The target is an SCP domain-containing protein from Mycolicibacterium.

Target sequence: MGVAPAAAADPASAFTTAVIAARSASGCEPLRYDPILERAADIVNRSTVSYFDTTSAVIPADTAPQPLPILKDLGSPAGRATLLQGASQTAGMEIKGAIVQGFTTLPDCSYTDFGTSSIYSESTGYSMVVAVLAGP

Starting minibinder sequence: NEILESVAILMELVMFLKNKGGDKFKDRAKELFKIAVKILKKMPGVDVSQLKVPEEAQEMLKEELQ

The predicted pose of the binder on its target:
Amino acid sequence: MGVAPAAAADPASAFTTAVIAARSASGCEPLRYDPILERAADIVNRSTVSYFDTTSAVIPADTAPQPLPILKDLGSPAGRATLLQGASQTAGMEIKGAIVQGFTTLPDCSYTDFGTSSIYSESTGYSMVVAVLAGP
Amino acid sequence: NEILESVAILMELVMFLKNKGGDKFKDRAKELFKIAVKILKKMPGVDVSQLKVPEEAQEMLKEELQ
């Protein structure tokens, strides 16, 4: 059972484990797993999956969900937030892509908390992951 | 090179969002593309032709690295 020591109800997933491992290579404190950030990650991930599964001929010209507004709506006191996002039809590659996005943010000690979402899209064959990192 | 492999995977996501995400995800695709470029700019002597990415993605990267 691979869980973050300080997090409650944090299921062990390959992506969660990879984020923990990448953060541990820095001199920063471990990120705390946060269910609010998990929910935010899931909202973003589901928005991407849902959009790509749509057959609608008219798609509104809006922007993808941003993490800090979502966290505010969920009641998080976070002052900063960032996303790591990966997608691939080859298992494991979505994780590598997401981690490389964090080359400056994962070692940034101002991020203190995280949550993840992992979804497999049967309609596209993609494994899709999102992490939300946040700090004061 | 592990960094080049990871950037190629990131570019796969960029192209996925750009080509299948339409207008909703175009800004997200641009954000991720800028990250890929930033990583490549920190690599001395990088040759974009060594990336295993579609020709369109390779052309996009070559233009930004000039």

Every structure and every effect on binding described here comes from computation rather than experiment.

The first step, L17V in the binder's first helix, is expected to reduce affinity. L17 rests against the target's F52, whereas the valine variant cannot be placed on the target with confidence. A shorter side chain may fail to reach the ring, and L17 stays.

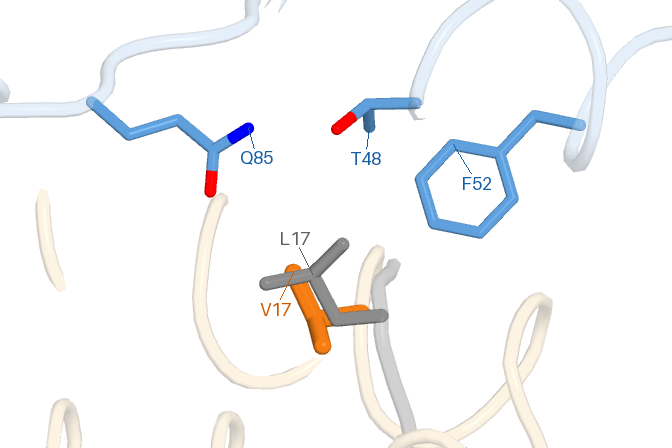
L17V beside target T48, F52 and Q85, with the old side chain in gray, the new one in orange and target residues in blue. These views use one predicted model apiece and draw its polar contacts as dashes; a bond that most other predictions lack is treated as absent in the text.

L17K, at the same position, gives a large predicted loss. Again no reliable bound arrangement emerges, so we can only infer that a charged side chain is a poor replacement for leucine beside target F52.

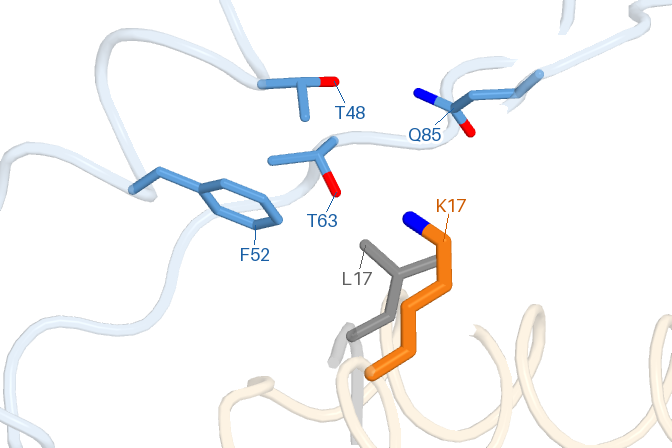
L17K with target T48, F52, T63 and Q85.

With L13F, one turn back along the helix, the modelled interface improves. Leucine lies against Q85 and G86 of a target strand, and phenylalanine extends that contact to A87. Glycine leaves the strand's backbone exposed, which probably suits a broad, flat ring. This becomes the best design so far.

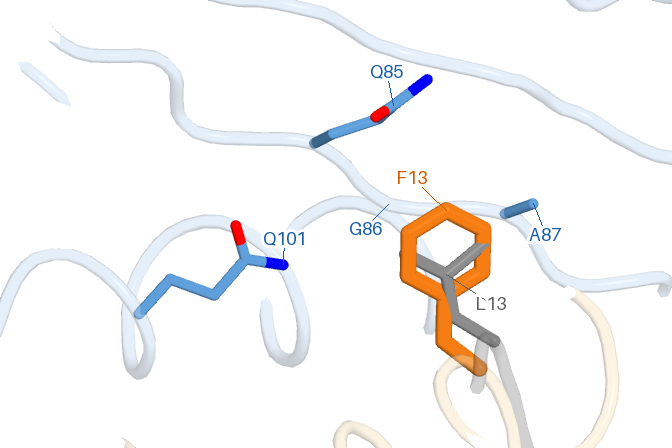
L13F with target Q85, G86, A87 and Q101.

R28V, in the binder's second helix, is expected to hurt badly. Arginine forms hydrogen bonds to the target's Q85 and to the backbone of P65. Valine's side chain can make neither, a likely cause of the loss, although this variant's placement is too uncertain to inspect.

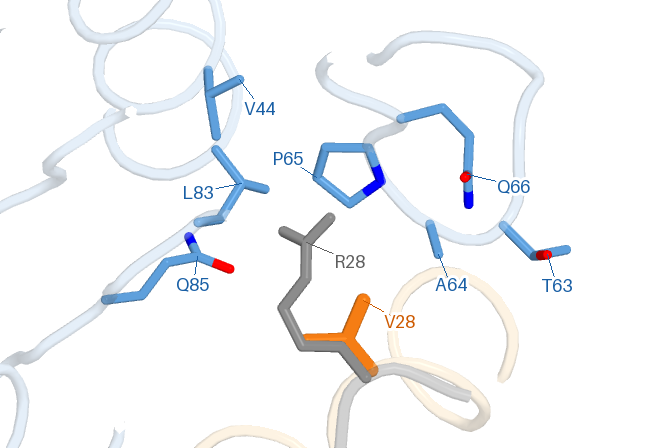
R28V with target residues including P65, L83 and Q85.

Back on the first helix, I9A brings a predicted gain and is carried forward. Isoleucine touches target M93, K96 and G97, and alanine keeps the first two. Binder E12 now forms a hydrogen bond to target S88 and binder S6 reaches K96, while binder L10 leaves Q101 and binder K24 loses its backbone hydrogen bond to A64. The smaller side chain seems to let this end of the helix settle more comfortably against the target.

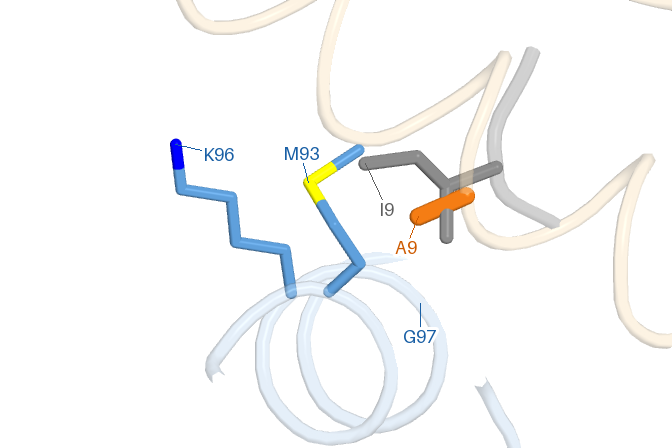
I9A with target M93, K96 and G97.

The modelled interface deteriorates sharply with S6V. Valine meets the same target residues as serine, K96 and V100, but binder I39 comes away from V100 and binder F25 from A61. A branch so close to the backbone may disturb the seating of both helices, and serine is retained.

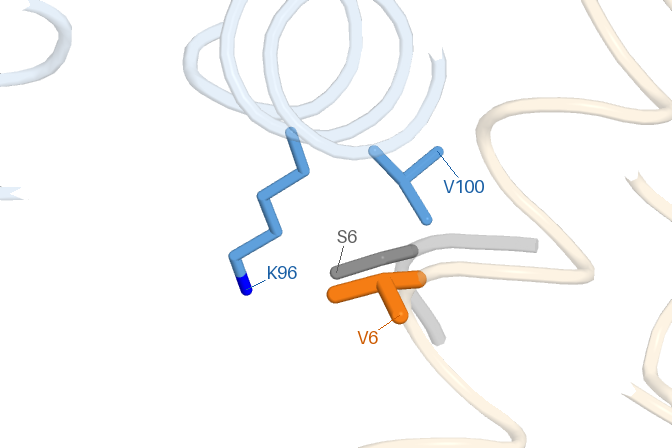
S6V with target K96 and V100.

E5F leaves predicted affinity about the same and is not adopted. The glutamate's salt bridge to target K96 gives way to a glancing contact between the ring and target M93. Either the salt bridge contributes little near this end of the helix, or phenylalanine makes up for it.

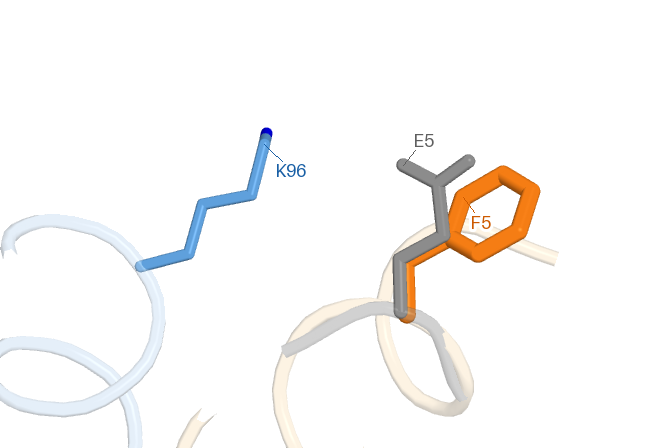
E5F with target K96.

L17K returns, now alongside F13 and A9, and is expected to reduce affinity greatly. Lysine gives up leucine's contact with target F52 and only grazes Q85. Binder F16 also loses target A87 and M128, and binder K24 loses Y51, suggesting that the hydrophobic contact at position 17 helps to seat the surrounding interface.

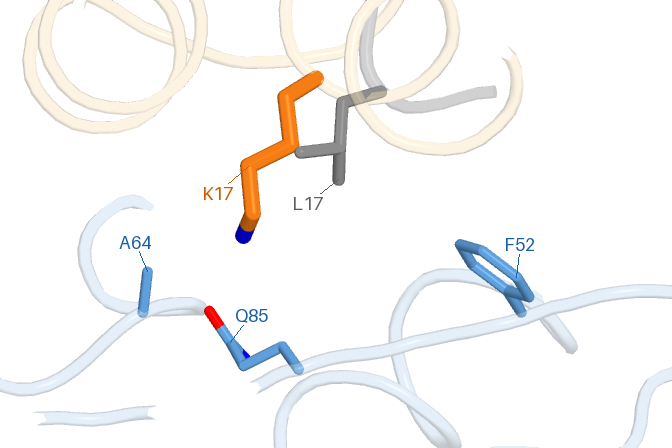
L17K with target F52, A64 and Q85.

On the second helix, L32F is a predicted loss. Both side chains lie against target Q101, so the contacts do not explain the difference. Leucine stays.

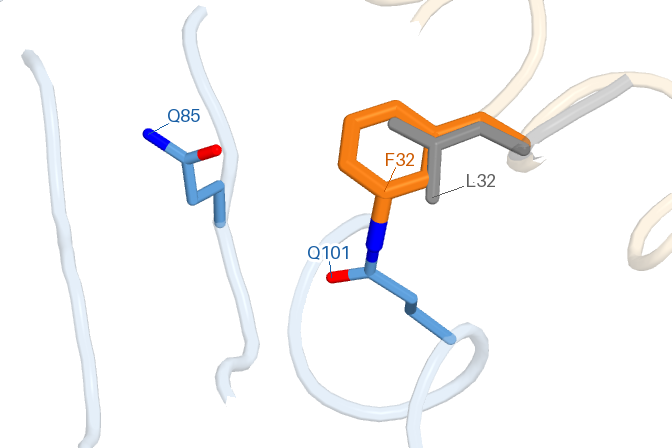
L32F with target Q85 and Q101.

L10G, on the first helix, is expected to hurt. Leucine sits against target V100, while glycine makes only faint contact with G97 and V100. The binder's S6, F25 and I39 also lose their respective contacts with target K96, A61 and V100. Removing the side chain probably leaves a gap, and glycine may loosen the helix too.

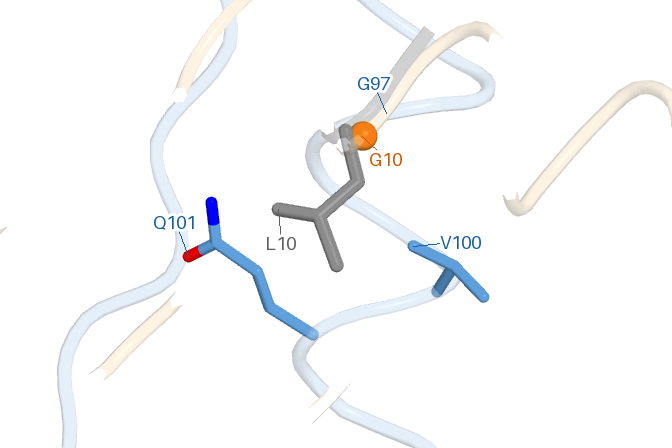
L10G with target G97, V100 and Q101.

The next step pairs L10F with F16L, and together they are expected to enhance affinity. Position 10 shifts from target V100 to G97 and Q101, again putting a ring over a glycine. L16 keeps the target's aromatic F52 and Y126 but lets go of A87 and M128. Nearby, binder E12 gains contact with Y126 and a hydrogen bond to the backbone of target Q89, perhaps because leucine leaves it more room. Binder R28 now leans on target P65, while binder A9 loses K96 and binder L32 loses Q101. Both changes enter the best design so far, and neither can be credited alone.

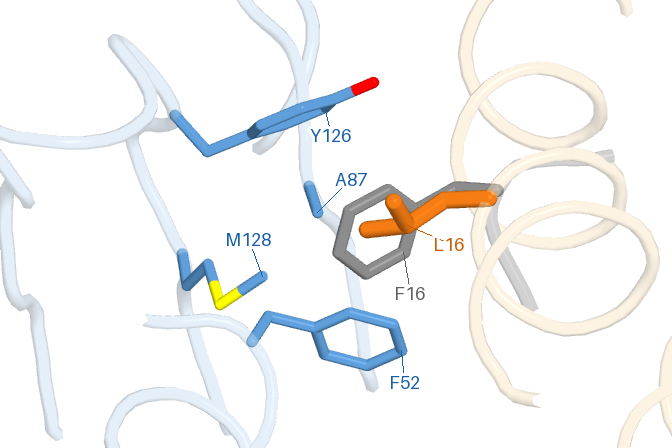
F16L with target F52, A87, Y126 and M128.

A large predicted loss follows from R28D. Arginine lies along target P65 and donates a hydrogen bond to Q85, whereas aspartate merely brushes A64. Binder F25 also loses target F52 and A61. Since neutral valine fares badly here too, the likely problem is the loss of arginine's reach and donor groups, rather than the negative charge alone.

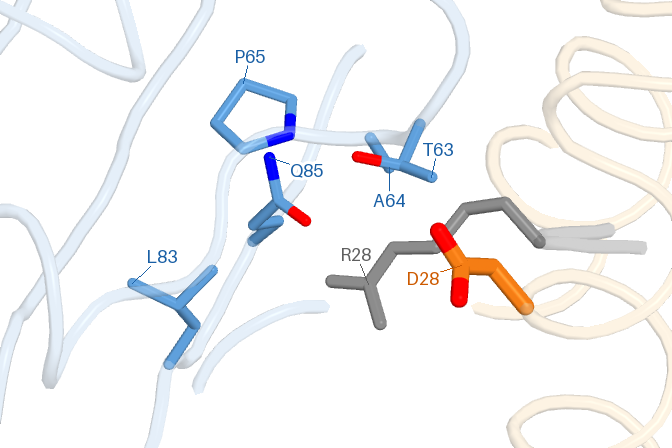
R28D with target T63, A64, P65, L83 and Q85.

When E5D and F10W are made together, the modelled interface deteriorates. The shorter aspartate loses the salt bridge to target K96 and most of the contact with M93. Tryptophan covers target G97 and Q101 as phenylalanine does, so its extra bulk finds no new partner. Either change could be responsible, and both are dropped.

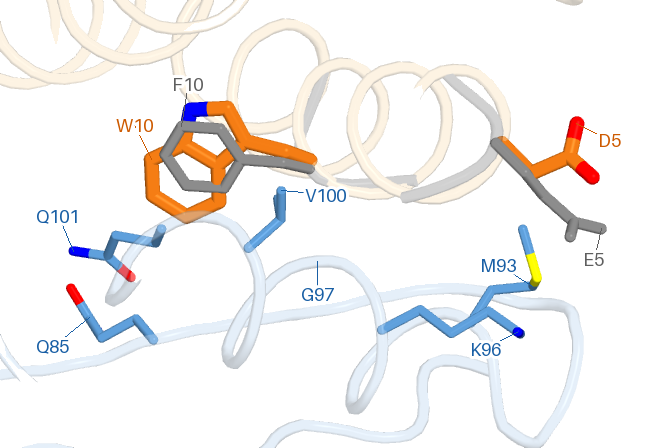
E5D and F10W with target Q85, M93, K96, G97, V100 and Q101.

F13Y combined with K38L is expected to reduce affinity. Tyrosine keeps the contacts with target Q85, G86 and A87 and adds a hydrogen bond to Q85, while leucine on the second helix meets target F103 just as lysine does. Binder R28 even gains a hydrogen bond to target T48 and contact with T63. The contacts therefore do not account for the loss. Burying a hydroxyl or removing a charge might carry a cost, but this step cannot separate the two.

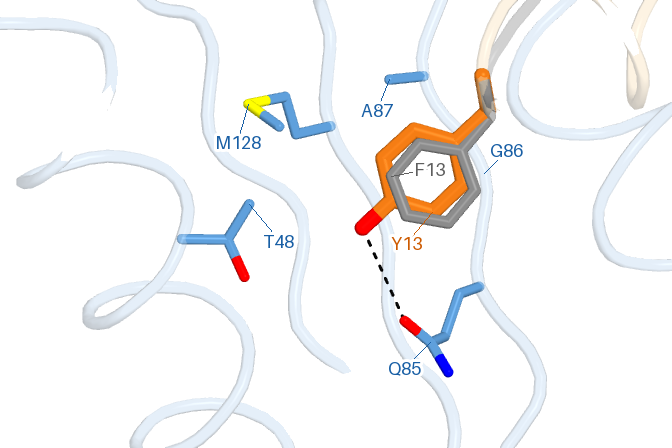
F13Y with target T48, Q85, G86, A87 and M128.

K24P, near the start of the second helix, is expected to hurt severely. The backbone hydrogen bond between K24 and target T63 dwindles to a marginal contact. Binder E12 loses target Q89 and Y126, although binder F10 gains V100 and binder K20 gains Y51. Proline has no amide hydrogen and restricts the backbone, either of which could spoil the fit against this target loop.

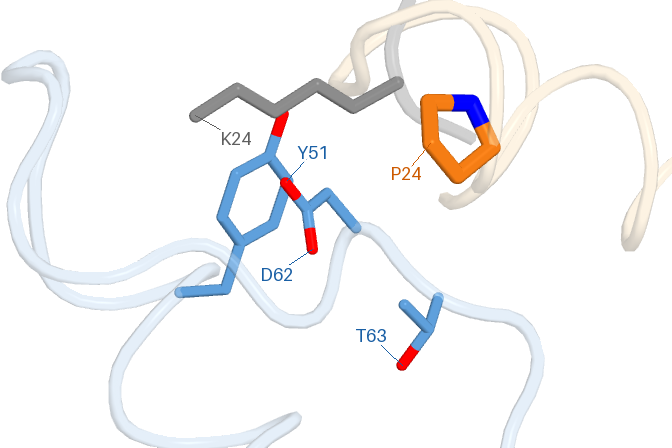
K24P with target Y51, D62 and T63.

A9V produces a predicted loss. Valine touches target M93 as alanine does, but binder E12 loses its hydrogen bonds to target S88 and Q89. New contacts from binder V7 to V100, and from binder F13 to T48 and F52, suggest that the helix shifts. With isoleucine also less favorable than alanine, this site appears to have little room for a branched side chain.

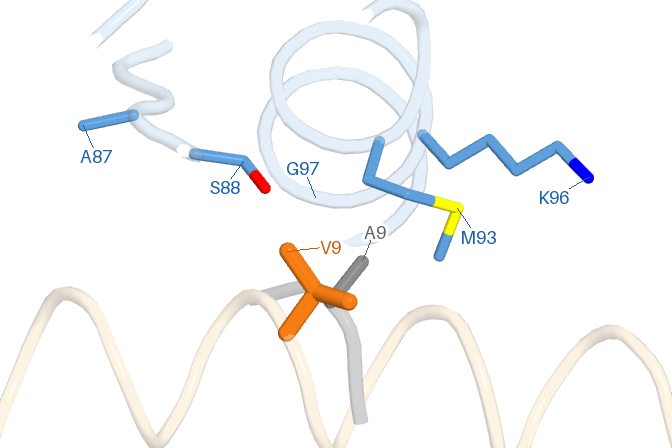
A9V with target A87, S88, M93, K96 and G97.

S6Q makes no appreciable difference to the modelled interface, so serine stays. Glutamine keeps the contacts with target K96 and V100. That a longer side chain is tolerated suggests that valine's difficulty here lies in its branching or its lack of polarity, rather than its size.

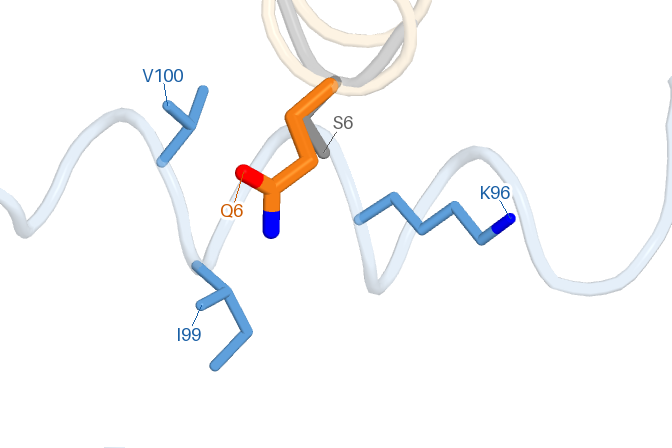
S6Q with target K96, I99 and V100.

Pairing E5D with F10V is expected to reduce affinity substantially. Aspartate again loses the salt bridge to target K96 and scarcely reaches M93, while valine keeps target G97 but not Q101. Binder L32 regains Q101, but binder F25 and R28 no longer rest against target A61 and P65, respectively. The same E5D change costs less alongside tryptophan, which points to valine as the poorer fit at position 10.

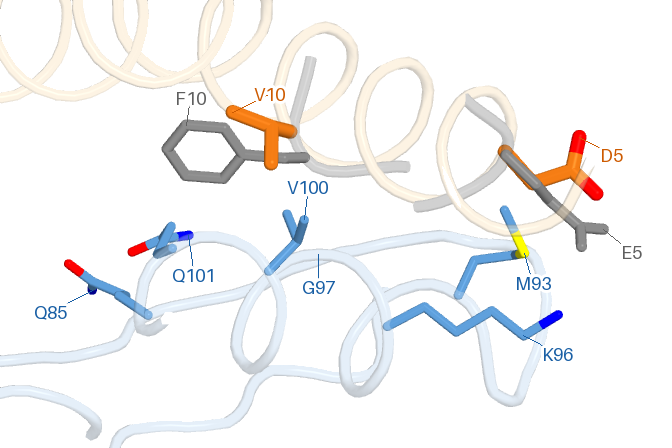
E5D and F10V with target Q85, M93, K96, G97, V100 and Q101.

With F10S alone, the modelled interface deteriorates. Serine stays against target G97 and replaces the ring's contact with Q101 by a hydrogen bond. Binder F13 gains target T48 and F52, and binder K20 gains Y51, but binder E12 loses Q89 and Y126 and binder K24 loses its bond to T63. A small polar side chain apparently cannot hold the binder in position as the ring does.

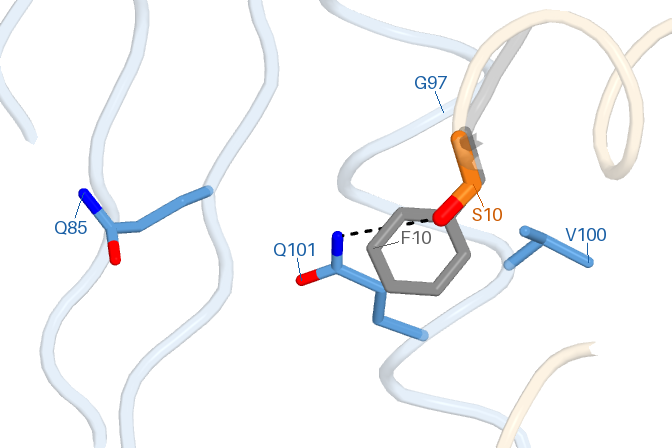
F10S with target Q85, G97, V100 and Q101.

The best design overall carries I9A, L10F, L13F and F16L. It shows a large predicted gain over the start, and its interface is modelled with confidence.

Final sequence: NEILESVAAFMEFVMLLKNKGGDKFKDRAKELFKIAVKILKKMPGVDVSQLKVPEEAQEMLKEELQ

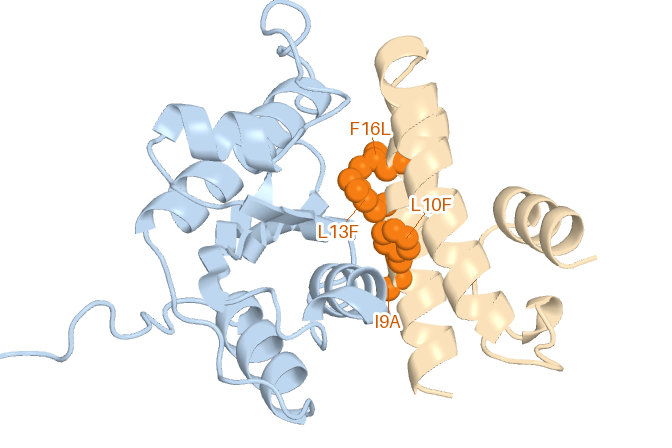
The final complex, with the target in pale blue, the binder in pale orange and the side chains that differ from the start as orange spheres.

The predictions favor a first helix with a small alanine at position 9 against target M93, and phenylalanines at 10 and 13 over target G97 and Q101 and the Q85 to A87 strand, respectively. Leucines at 16 and 17 meet the aromatic patch around target F52, though the evidence for L16 comes only from its pairing with F10. Binder E12's hydrogen bonds to target S88 and Q89 accompany the predicted gains, but that position is never changed directly. On the second helix, the predictions favor arginine at 28 to reach target P65 and Q85, leucine over phenylalanine at 32, and a backbone at 24 that can bond to target T63. Position 5 tolerates phenylalanine, and position 6 tolerates glutamine. The changes to avoid are valine at 6, valine or isoleucine at 9, small residues at 10, valine or especially lysine at 17, proline at 24 and short side chains at 28.